The target was a nuclear transport factor 2 family protein from Pseudomonadota. Its site combined a helix, several strands bearing hydrophobic side chains, and neighbouring loops.

Target sequence: MTAMDFRNLLLLRLEIEALNSEFAYLIDHDQSERVADLFTVDGVYGRSTGGRSVGREAIRNSYSLRKDNGPRTARHIFSNLRLTPLDDGRVGGSCVLTLFAKDGLPPHPADPMVVADYDDIYECGDDGRWRFKERIITWIFVREGASSPLALGAGQEKR

The starting minibinder, of 63 residues: KIIRSPEEKEAMKKKAVEYLTKKKGSIEKHGIDFEELLDKAIKAIEEDDDEQIMELNDLLNPI

Co-folded model of the target and the binder:
């Protein structure tokens, strides 16, 4: 690896970290609908084994709908960012999300709602900005009793 | 795969209808078809399709 290649990888890492920090900031500070602007126009957000929000406007609609639920206290904490440049100029990545979230105003007990893995594809646009082309979520640890909009009946208590 | 009794499915459908109907105005304000969303939720519960249920939950409450 040349010295120029090493510097390029460091700059890439900083740009992707800034993108992820902006993702967290927008959600955690009442600007969650703006998260969609961090995705490409055809960006995808969702679970590895489920349907997805396909396209920037679908992502915006989902977050806007959530914002209408009322105040929520959340802090998205990302860690363990790992990046893999791809042959086509895109970048693959993974990181761990630790999410503290509860409805209502702070303070709340200090227990995480979920620990999740993000698996991402990042893309640099013609404007020179890196965006999420794809962000796929896998829930790894889930707080007992964390609410779901659509209840799963009696089995919900056994998460 | 969790397979639920008919009684459990009816309770889940009732809760889904109640939750989504309460939010109908908000859902439609943001360009989401309420009737289509409701039909998907009911179908997923009837078919014990937990992956689809989780997908709908992520749409309604993205993290």
């Amino acid at each position: 690896m040349t010295a120029m290649d090493f510097r390029n990888l460091l700059l890439l890492r900083l740009e992707i970290e800034a993108l992820n920090s902006e993702f967290a900031y927008l959600i955690d500070h009442d600007q969650s609908e703006r998260v969609a602007d961090l995705f490409t126009v055809d960006g995808v957000y969702g679970r590895s084994t489920g349907g997805r929000s396909v396209g920037r406007e679908a992502i915006r609609n989902s977050y806007s709908l959530r914002k209408d639920n009322g105040p929520r206290t959340a802090r998205h904490i990302f860690s363990n960012l790992r990046l893999t440049p791809l042959d086509d100029g895109r970048v693959g990545g993974s990181c761990v999300l630790t999410l503290f979230a509860k409805d209502g105003l702070p303070p709340h007990p200090a227990d995480p709602m979920v620990v999740a893995d993000y698996d991402d594809i990042y893309e640099c646009g013609d404007d020179g900005r890196w965006r999420f082309k794809e962000r796929i979520i896998t829930w790894i640890f889930v707080r007992e009793g964390a609410s779901s909009p659509l209840a799963l009946g009696a089995g919900q208590e056994k998460r | 795969k969790i397979i639920r009794s008919p009684e459990e499915k009816e309770a889940m459908k009732k809760k889904a209808v109640e939750y989504l109907t309460k939010k109908k105005g908000s859902i439609e304000k943001h360009g989401i078809d309420f009737e289509e969303l409701l039909d998907k939720a009911i179908k997923a519960i009837e078919e014990d399709d937990d992956e689809q249920i989780m997908e709908l939950n992520d749409l309604l409450n993205p993290i």

Every structure and effect on binding described here was computed, not measured.

At the outset, the binder's first helix lay against target Asn61, Leu65 and Asp68. Its third helix met target Arg47 and the loop around Leu150, while its tail reached target Leu99, Ile137 and Trp139. Each step began from the best design so far, and only improvements were carried forward.

The first step paired p.Leu20Phe with p.Leu56Glu, and the modelled interaction got weaker. Binder Leu56, in the third helix, had rested on target Leu150, which Leu20 in the first helix just grazed. A charge beside that leucine, or a bulkier ring, may have disturbed the packing, but the mutant could not be placed reliably enough to tell.

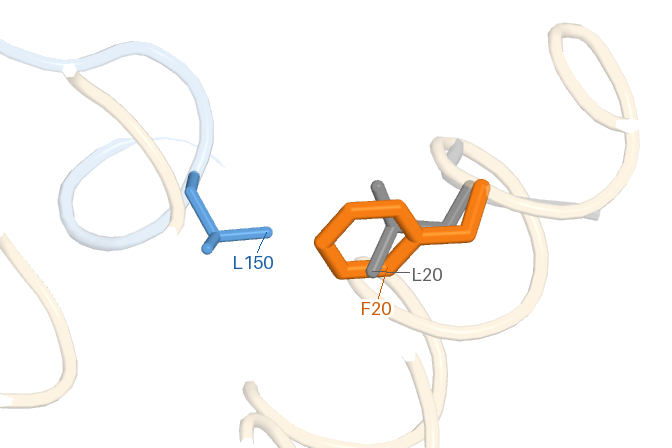
The mutation p.Leu20Phe is shown near target Leu150, with the old side chain gray, the new one orange and the target blue. Here and below, any dashes link polar atoms that lie close in one sampled model; the text goes by what most predictions agree on, which may be fewer bonds.

With p.Met54Tyr and p.Ile63Val, predicted binding stayed about the same. In the third helix, tyrosine leaned on target Arg47, which methionine had only brushed. At the tail, valine kept target Leu99 and Trp139 but lost Ile137 and a backbone hydrogen bond to His76. Gain and loss may have cancelled, or both may have been minor.

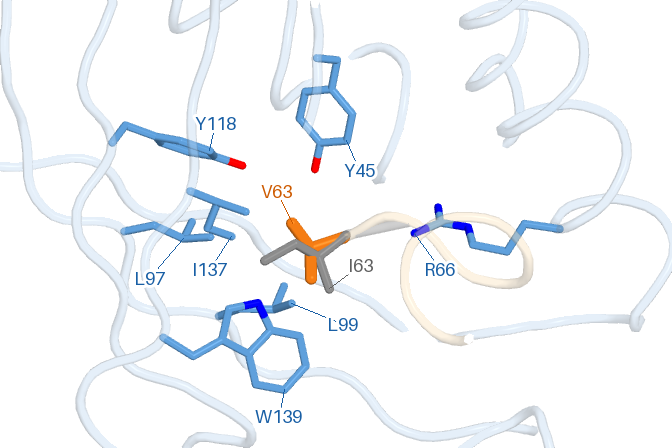
The mutation p.Ile63Val is shown among target Leu99, Ile137 and Trp139.

Next came p.Ile53Leu and p.Leu59Phe, which made the design more likely to bind, by the model. Both third-helix mutations were kept. Phe59 preserved leucine's contacts with target Ser62 and also reached Asn61 and Leu65. Position 53 gave up target Leu152, and binder His30 lost a backbone hydrogen bond to target Asn61. The ring's broader coverage of the target helix plausibly helped, although neither mutation was tested alone.

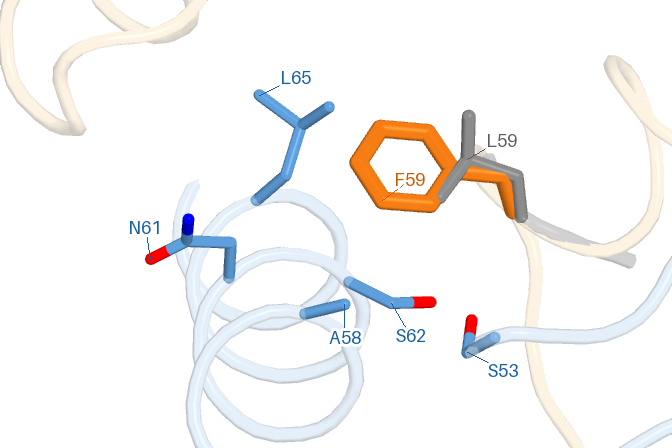
The mutation p.Leu59Phe is shown beside target Asn61, Ser62 and Leu65.

The combination of p.His30Leu and p.Ile63Ala weakened the modelled interaction. In the first helix, Leu30 lay along the target but could not replace histidine's hydrogen bond to target Asp68, and binder Lys29 lost its salt bridge to that aspartate. Ala63 made backbone hydrogen bonds to target Tyr45 and His76, yet no longer reached Leu99 or Ile137. Either loss could have been responsible.

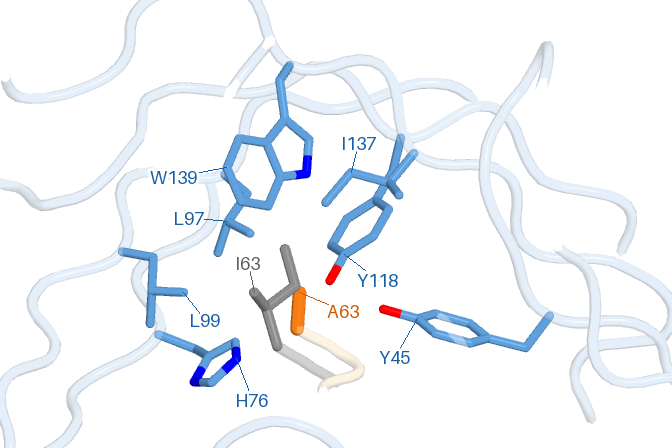
The mutation p.Ile63Ala is shown with target Tyr45, His76, Leu99 and Ile137.

After p.Lys23Arg and p.Met54Gln, the modelled interaction got stronger, and both joined the best design so far. In the first helix, Lys23 had hydrogen-bonded to target Asn69; arginine instead lay against it and bonded to the backbone of Leu65. Gln54 kept methionine's packing against target Arg47 and added hydrogen bonds to Arg47 and Thr49. Both offered more hydrogen-bonding groups to a polar surface, and either might explain the gain.

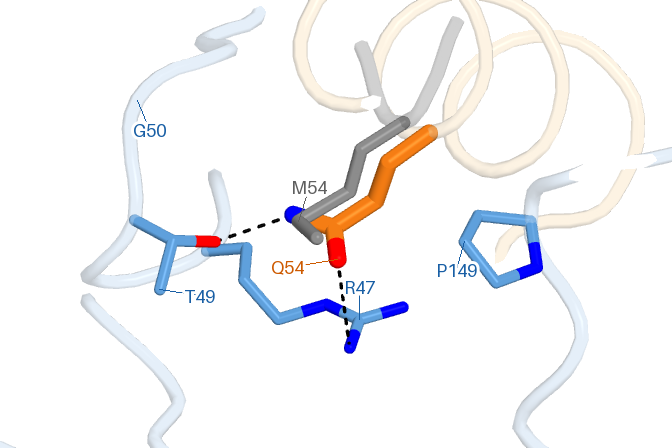
The mutation p.Met54Gln is shown near target Arg47 and Thr49.

The step introducing p.His30Tyr and p.Glu55Ala strengthened the modelled interaction, and this pair was retained too. Tyr30 kept the hydrogen bond to target Asp68 and extended its packing from Ser64 and Leu65 to Asn61 and Asp68. Unlike leucine earlier, it combined a broad surface with a polar tip, which may have suited this helix. In the third helix, Ala55 sat against target Gly51 as glutamate had, though removing the charge could also have helped.

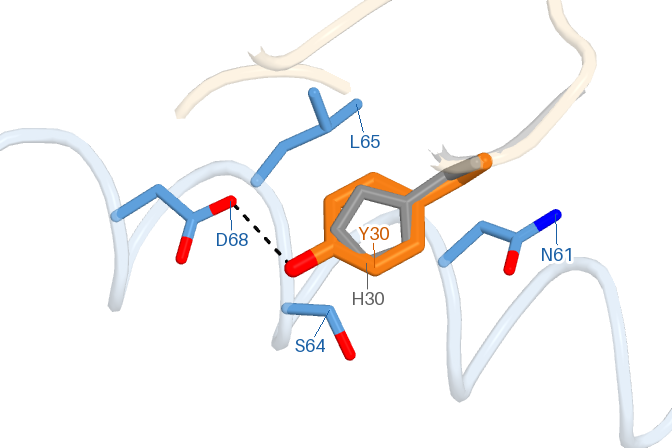
The mutation p.His30Tyr is shown with target Asn61, Ser64, Leu65 and Asp68.

Then p.Tyr19Phe and p.Pro62Gly left the design far less likely to bind, by the model. Tyr19, in the first helix, had rested on target Pro149 and Leu150. Pro62, in the tail, had nestled against target Ser62, Tyr63 and Arg66, with a backbone hydrogen bond to Arg72. No trustworthy arrangement emerged for the mutant. Glycine may have loosened the tail, but the missing tyrosine hydroxyl could not be ruled out.

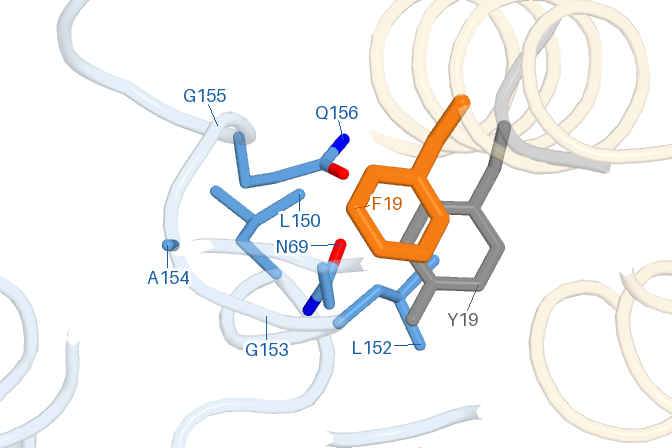
The mutation p.Tyr19Phe is shown with target Asn69, Leu150 and Leu152.

Predicted binding hardly moved with p.Leu56Ile and p.Asn57Asp, neighbours in the third helix. Ile56 met target Leu150 more fully than leucine had. Asp57 retained asparagine's contacts with target Ser148 and Leu150 and added hydrogen bonds to the backbone of Leu150 and Ala151. Perhaps the cost of stripping water from a carboxylate offset those bonds.

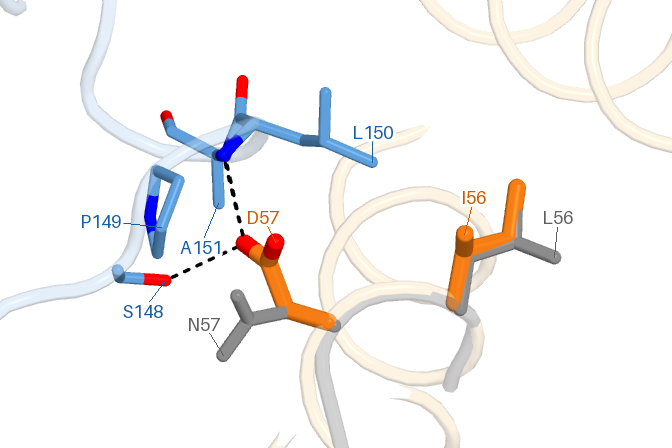
The mutations p.Asn57Asp and p.Leu56Ile are shown beside target Ser148 through Ala151.

In the second helix, p.Asp39Ser and p.Glu46Asn left the modelled interaction essentially unchanged. Neither position had a lasting contact with the target before or after, which probably explained why removing their charges mattered so little.

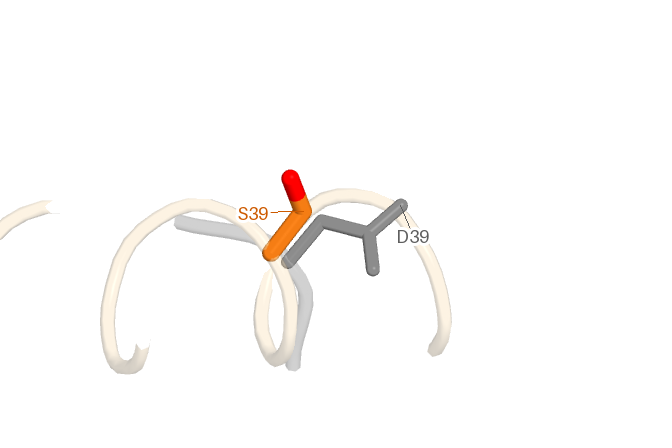
The mutation p.Asp39Ser is shown with no target residue close enough to draw.

A design carrying p.Ile2Thr and p.Gln54Tyr was about as likely to bind, by the model. Near the binder's amino terminus, position 2 lost only a glancing contact with target Gly153. Tyr54 traded glutamine's contacts with target Arg47 and Thr49 for packing against Ser148 and Pro149, while binder Asn57 and Tyr19 lost their respective holds on those two residues. Glutamine's hydrogen bonds therefore seemed replaceable.

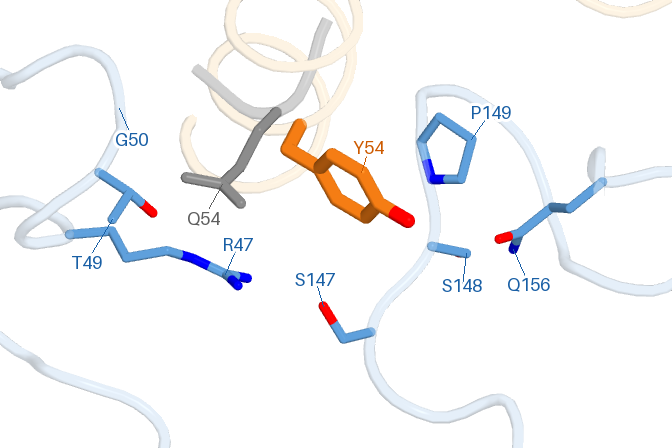
The mutation p.Gln54Tyr is shown with target Arg47, Thr49, Ser148 and Pro149.

Pairing p.Lys13Arg with p.Asn57Asp made no appreciable difference to predicted binding. Position 13, in the first helix, had no persistent target partner in either form. Asp57 exchanged the hydrogen bond to target Ser148 for bonds to the backbone of Leu150 and Ala151, and binder Leu53 settled against target Leu150. The added contacts brought no evident benefit.

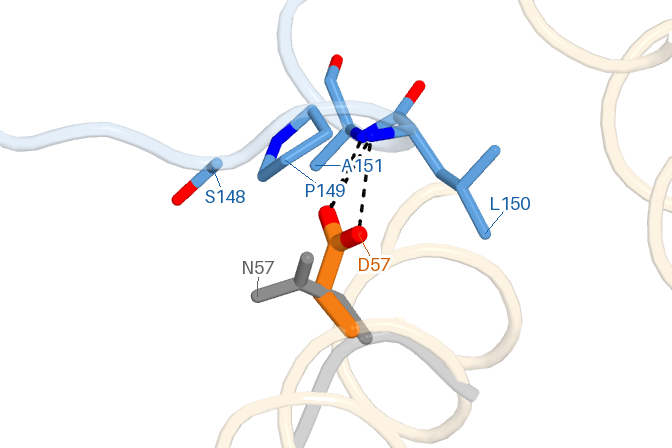
The mutation p.Asn57Asp is shown near target Ser148, Leu150 and Ala151.

When p.Lys1Ser accompanied p.Asn57Asp, the modelled interaction again held level. The binder's first residue made no stable target contact either way. Asp57 let go of target Ser148, touched Pro149 and bonded to the backbone of Leu150. Across these pairings, aspartate and asparagine looked interchangeable.

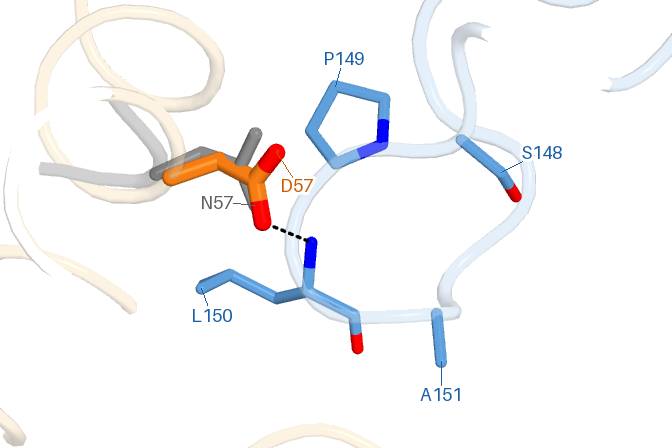
The mutation p.Asn57Asp is shown beside target Ser148, Pro149 and Leu150.

With p.Arg23Leu and p.Phe59Leu, the modelled interaction got much weaker. Leu23 still touched target Asn69, but its side chain could not donate arginine's hydrogen bond to the Leu65 backbone. Leu59 kept its backbone bond to target Ser62 but lost the ring's packing against Ser62 and Leu65. Binder Tyr19 also slipped off target Leu150. Loosening two holds on the same helix apparently outweighed new hydrogen bonds elsewhere.

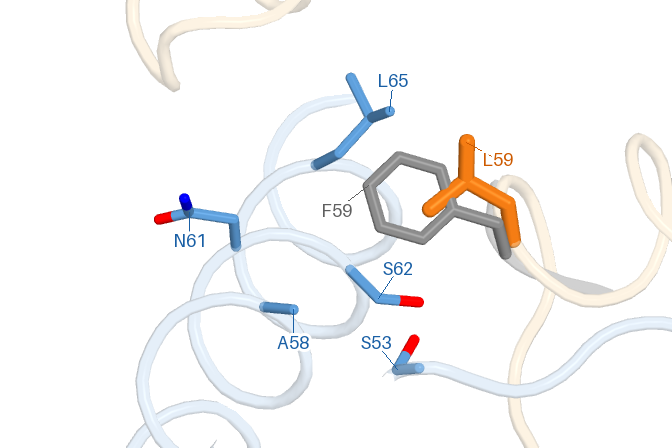
The mutation p.Phe59Leu is shown with target Asn61, Ser62 and Leu65.

The third-helix mutations p.Glu51Lys and p.Asp58Tyr made binding less likely, by the model. Lys51 reached target Thr49, where glutamate had skimmed Gly50. Tyr58 hydrogen-bonded to target Tyr45 and spread across Arg47, Ile137 and Trp139, but gave up aspartate's salt bridge to Arg47. That charge pair may have been worth more than the added packing, and a new lysine in the same region may also have been unfavourable.

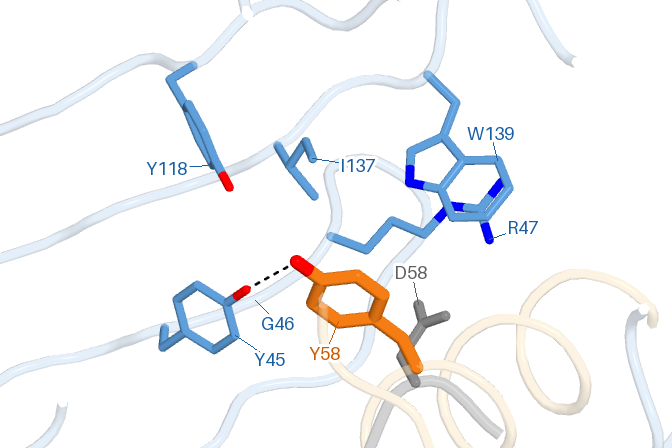
The mutation p.Asp58Tyr is shown among target Tyr45, Arg47, Ile137 and Trp139.

Together, p.Asp50Tyr and p.Leu60Gln greatly weakened the modelled interaction. In the third helix, position 50 went from grazing target Gly153 to resting on Ala154. Leu60 had lightly touched target Ser62, Leu65, Arg66 and Leu150, whereas glutamine leaned on Leu65, and binder Ser26 lost its packing against target Asp68. These modest shifts did not explain so large a drop, though burying a polar amide might have been costly.

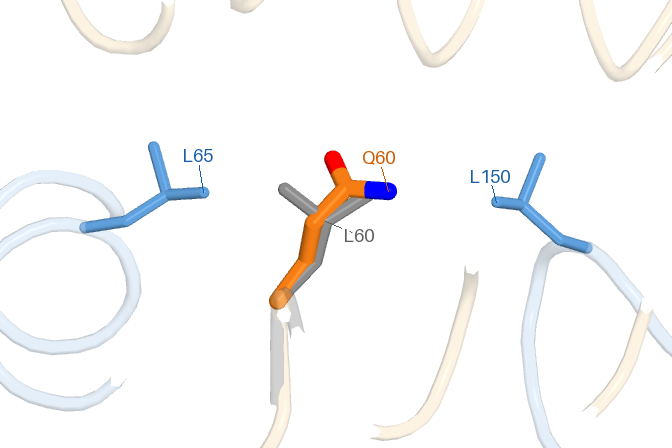
The mutation p.Leu60Gln is shown with target Leu65 and Leu150.

The step combining p.Ile32Met and p.Pro62His made the design much less likely to bind, by the model. Met32, in the loop after the first helix, pressed on target Leu65, which isoleucine had only brushed. Binder Arg23 also gained packing there, while Phe59 lost it. His62 gained target Tyr45 and Ser53 but lost Arg66. As with glycine, the tail may have missed proline's rigidity, although the rearrangement around Leu65 was another candidate.

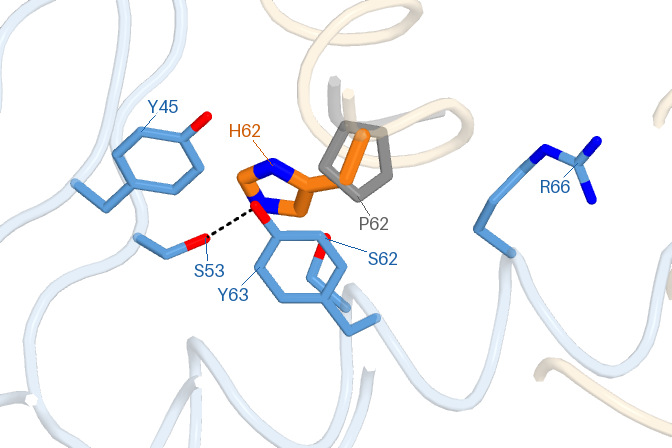
The mutation p.Pro62His is shown with target Tyr45, Ser53, Tyr63 and Arg66.

The best design overall carried p.Lys23Arg, p.His30Tyr, p.Ile53Leu, p.Met54Gln, p.Glu55Ala and p.Leu59Phe. By the model, it was far more likely to bind than the start, and its interface was predicted with confidence.

Its sequence: KIIRSPEEKEAMKKKAVEYLTKRKGSIEKYGIDFEELLDKAIKAIEEDDDEQLQALNDFLNPI

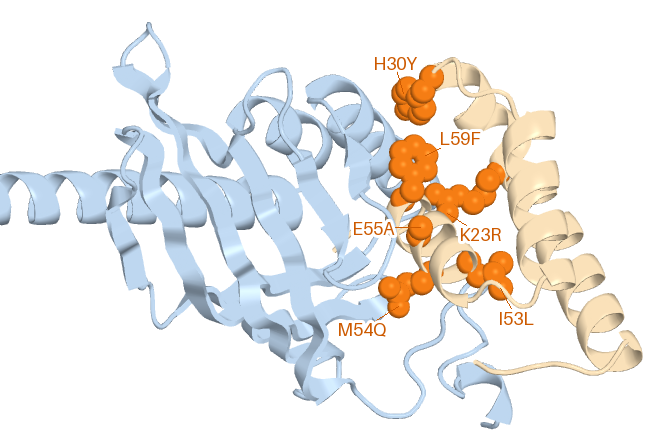
The final complex is shown with the target pale blue, the binder pale orange and the side chains that differ from the start as orange spheres.

Mutations always came in pairs, so the lessons for single positions remained inferences. Against the target helix around Leu65 and Asp68, the predictions favoured a long hydrogen-bond donor at binder position 23, an aromatic ring with a polar tip at 30, and a hydrophobic ring at 59. Facing target Arg47, they favoured an acid at binder position 58. In the binder's tail, they preferred proline at 62 and a branched hydrophobic residue at 63 to meet the target's strands.

Binder position 54 accepted glutamine or tyrosine, and 57 asparagine or aspartate, while mutations away from the interface achieved little. The predictions argued against polar replacements for the binder's leucines at 56 and 60, against shrinking or loosening the tail, and against trading its polar links to target Asp68 or Arg47 for extra packing.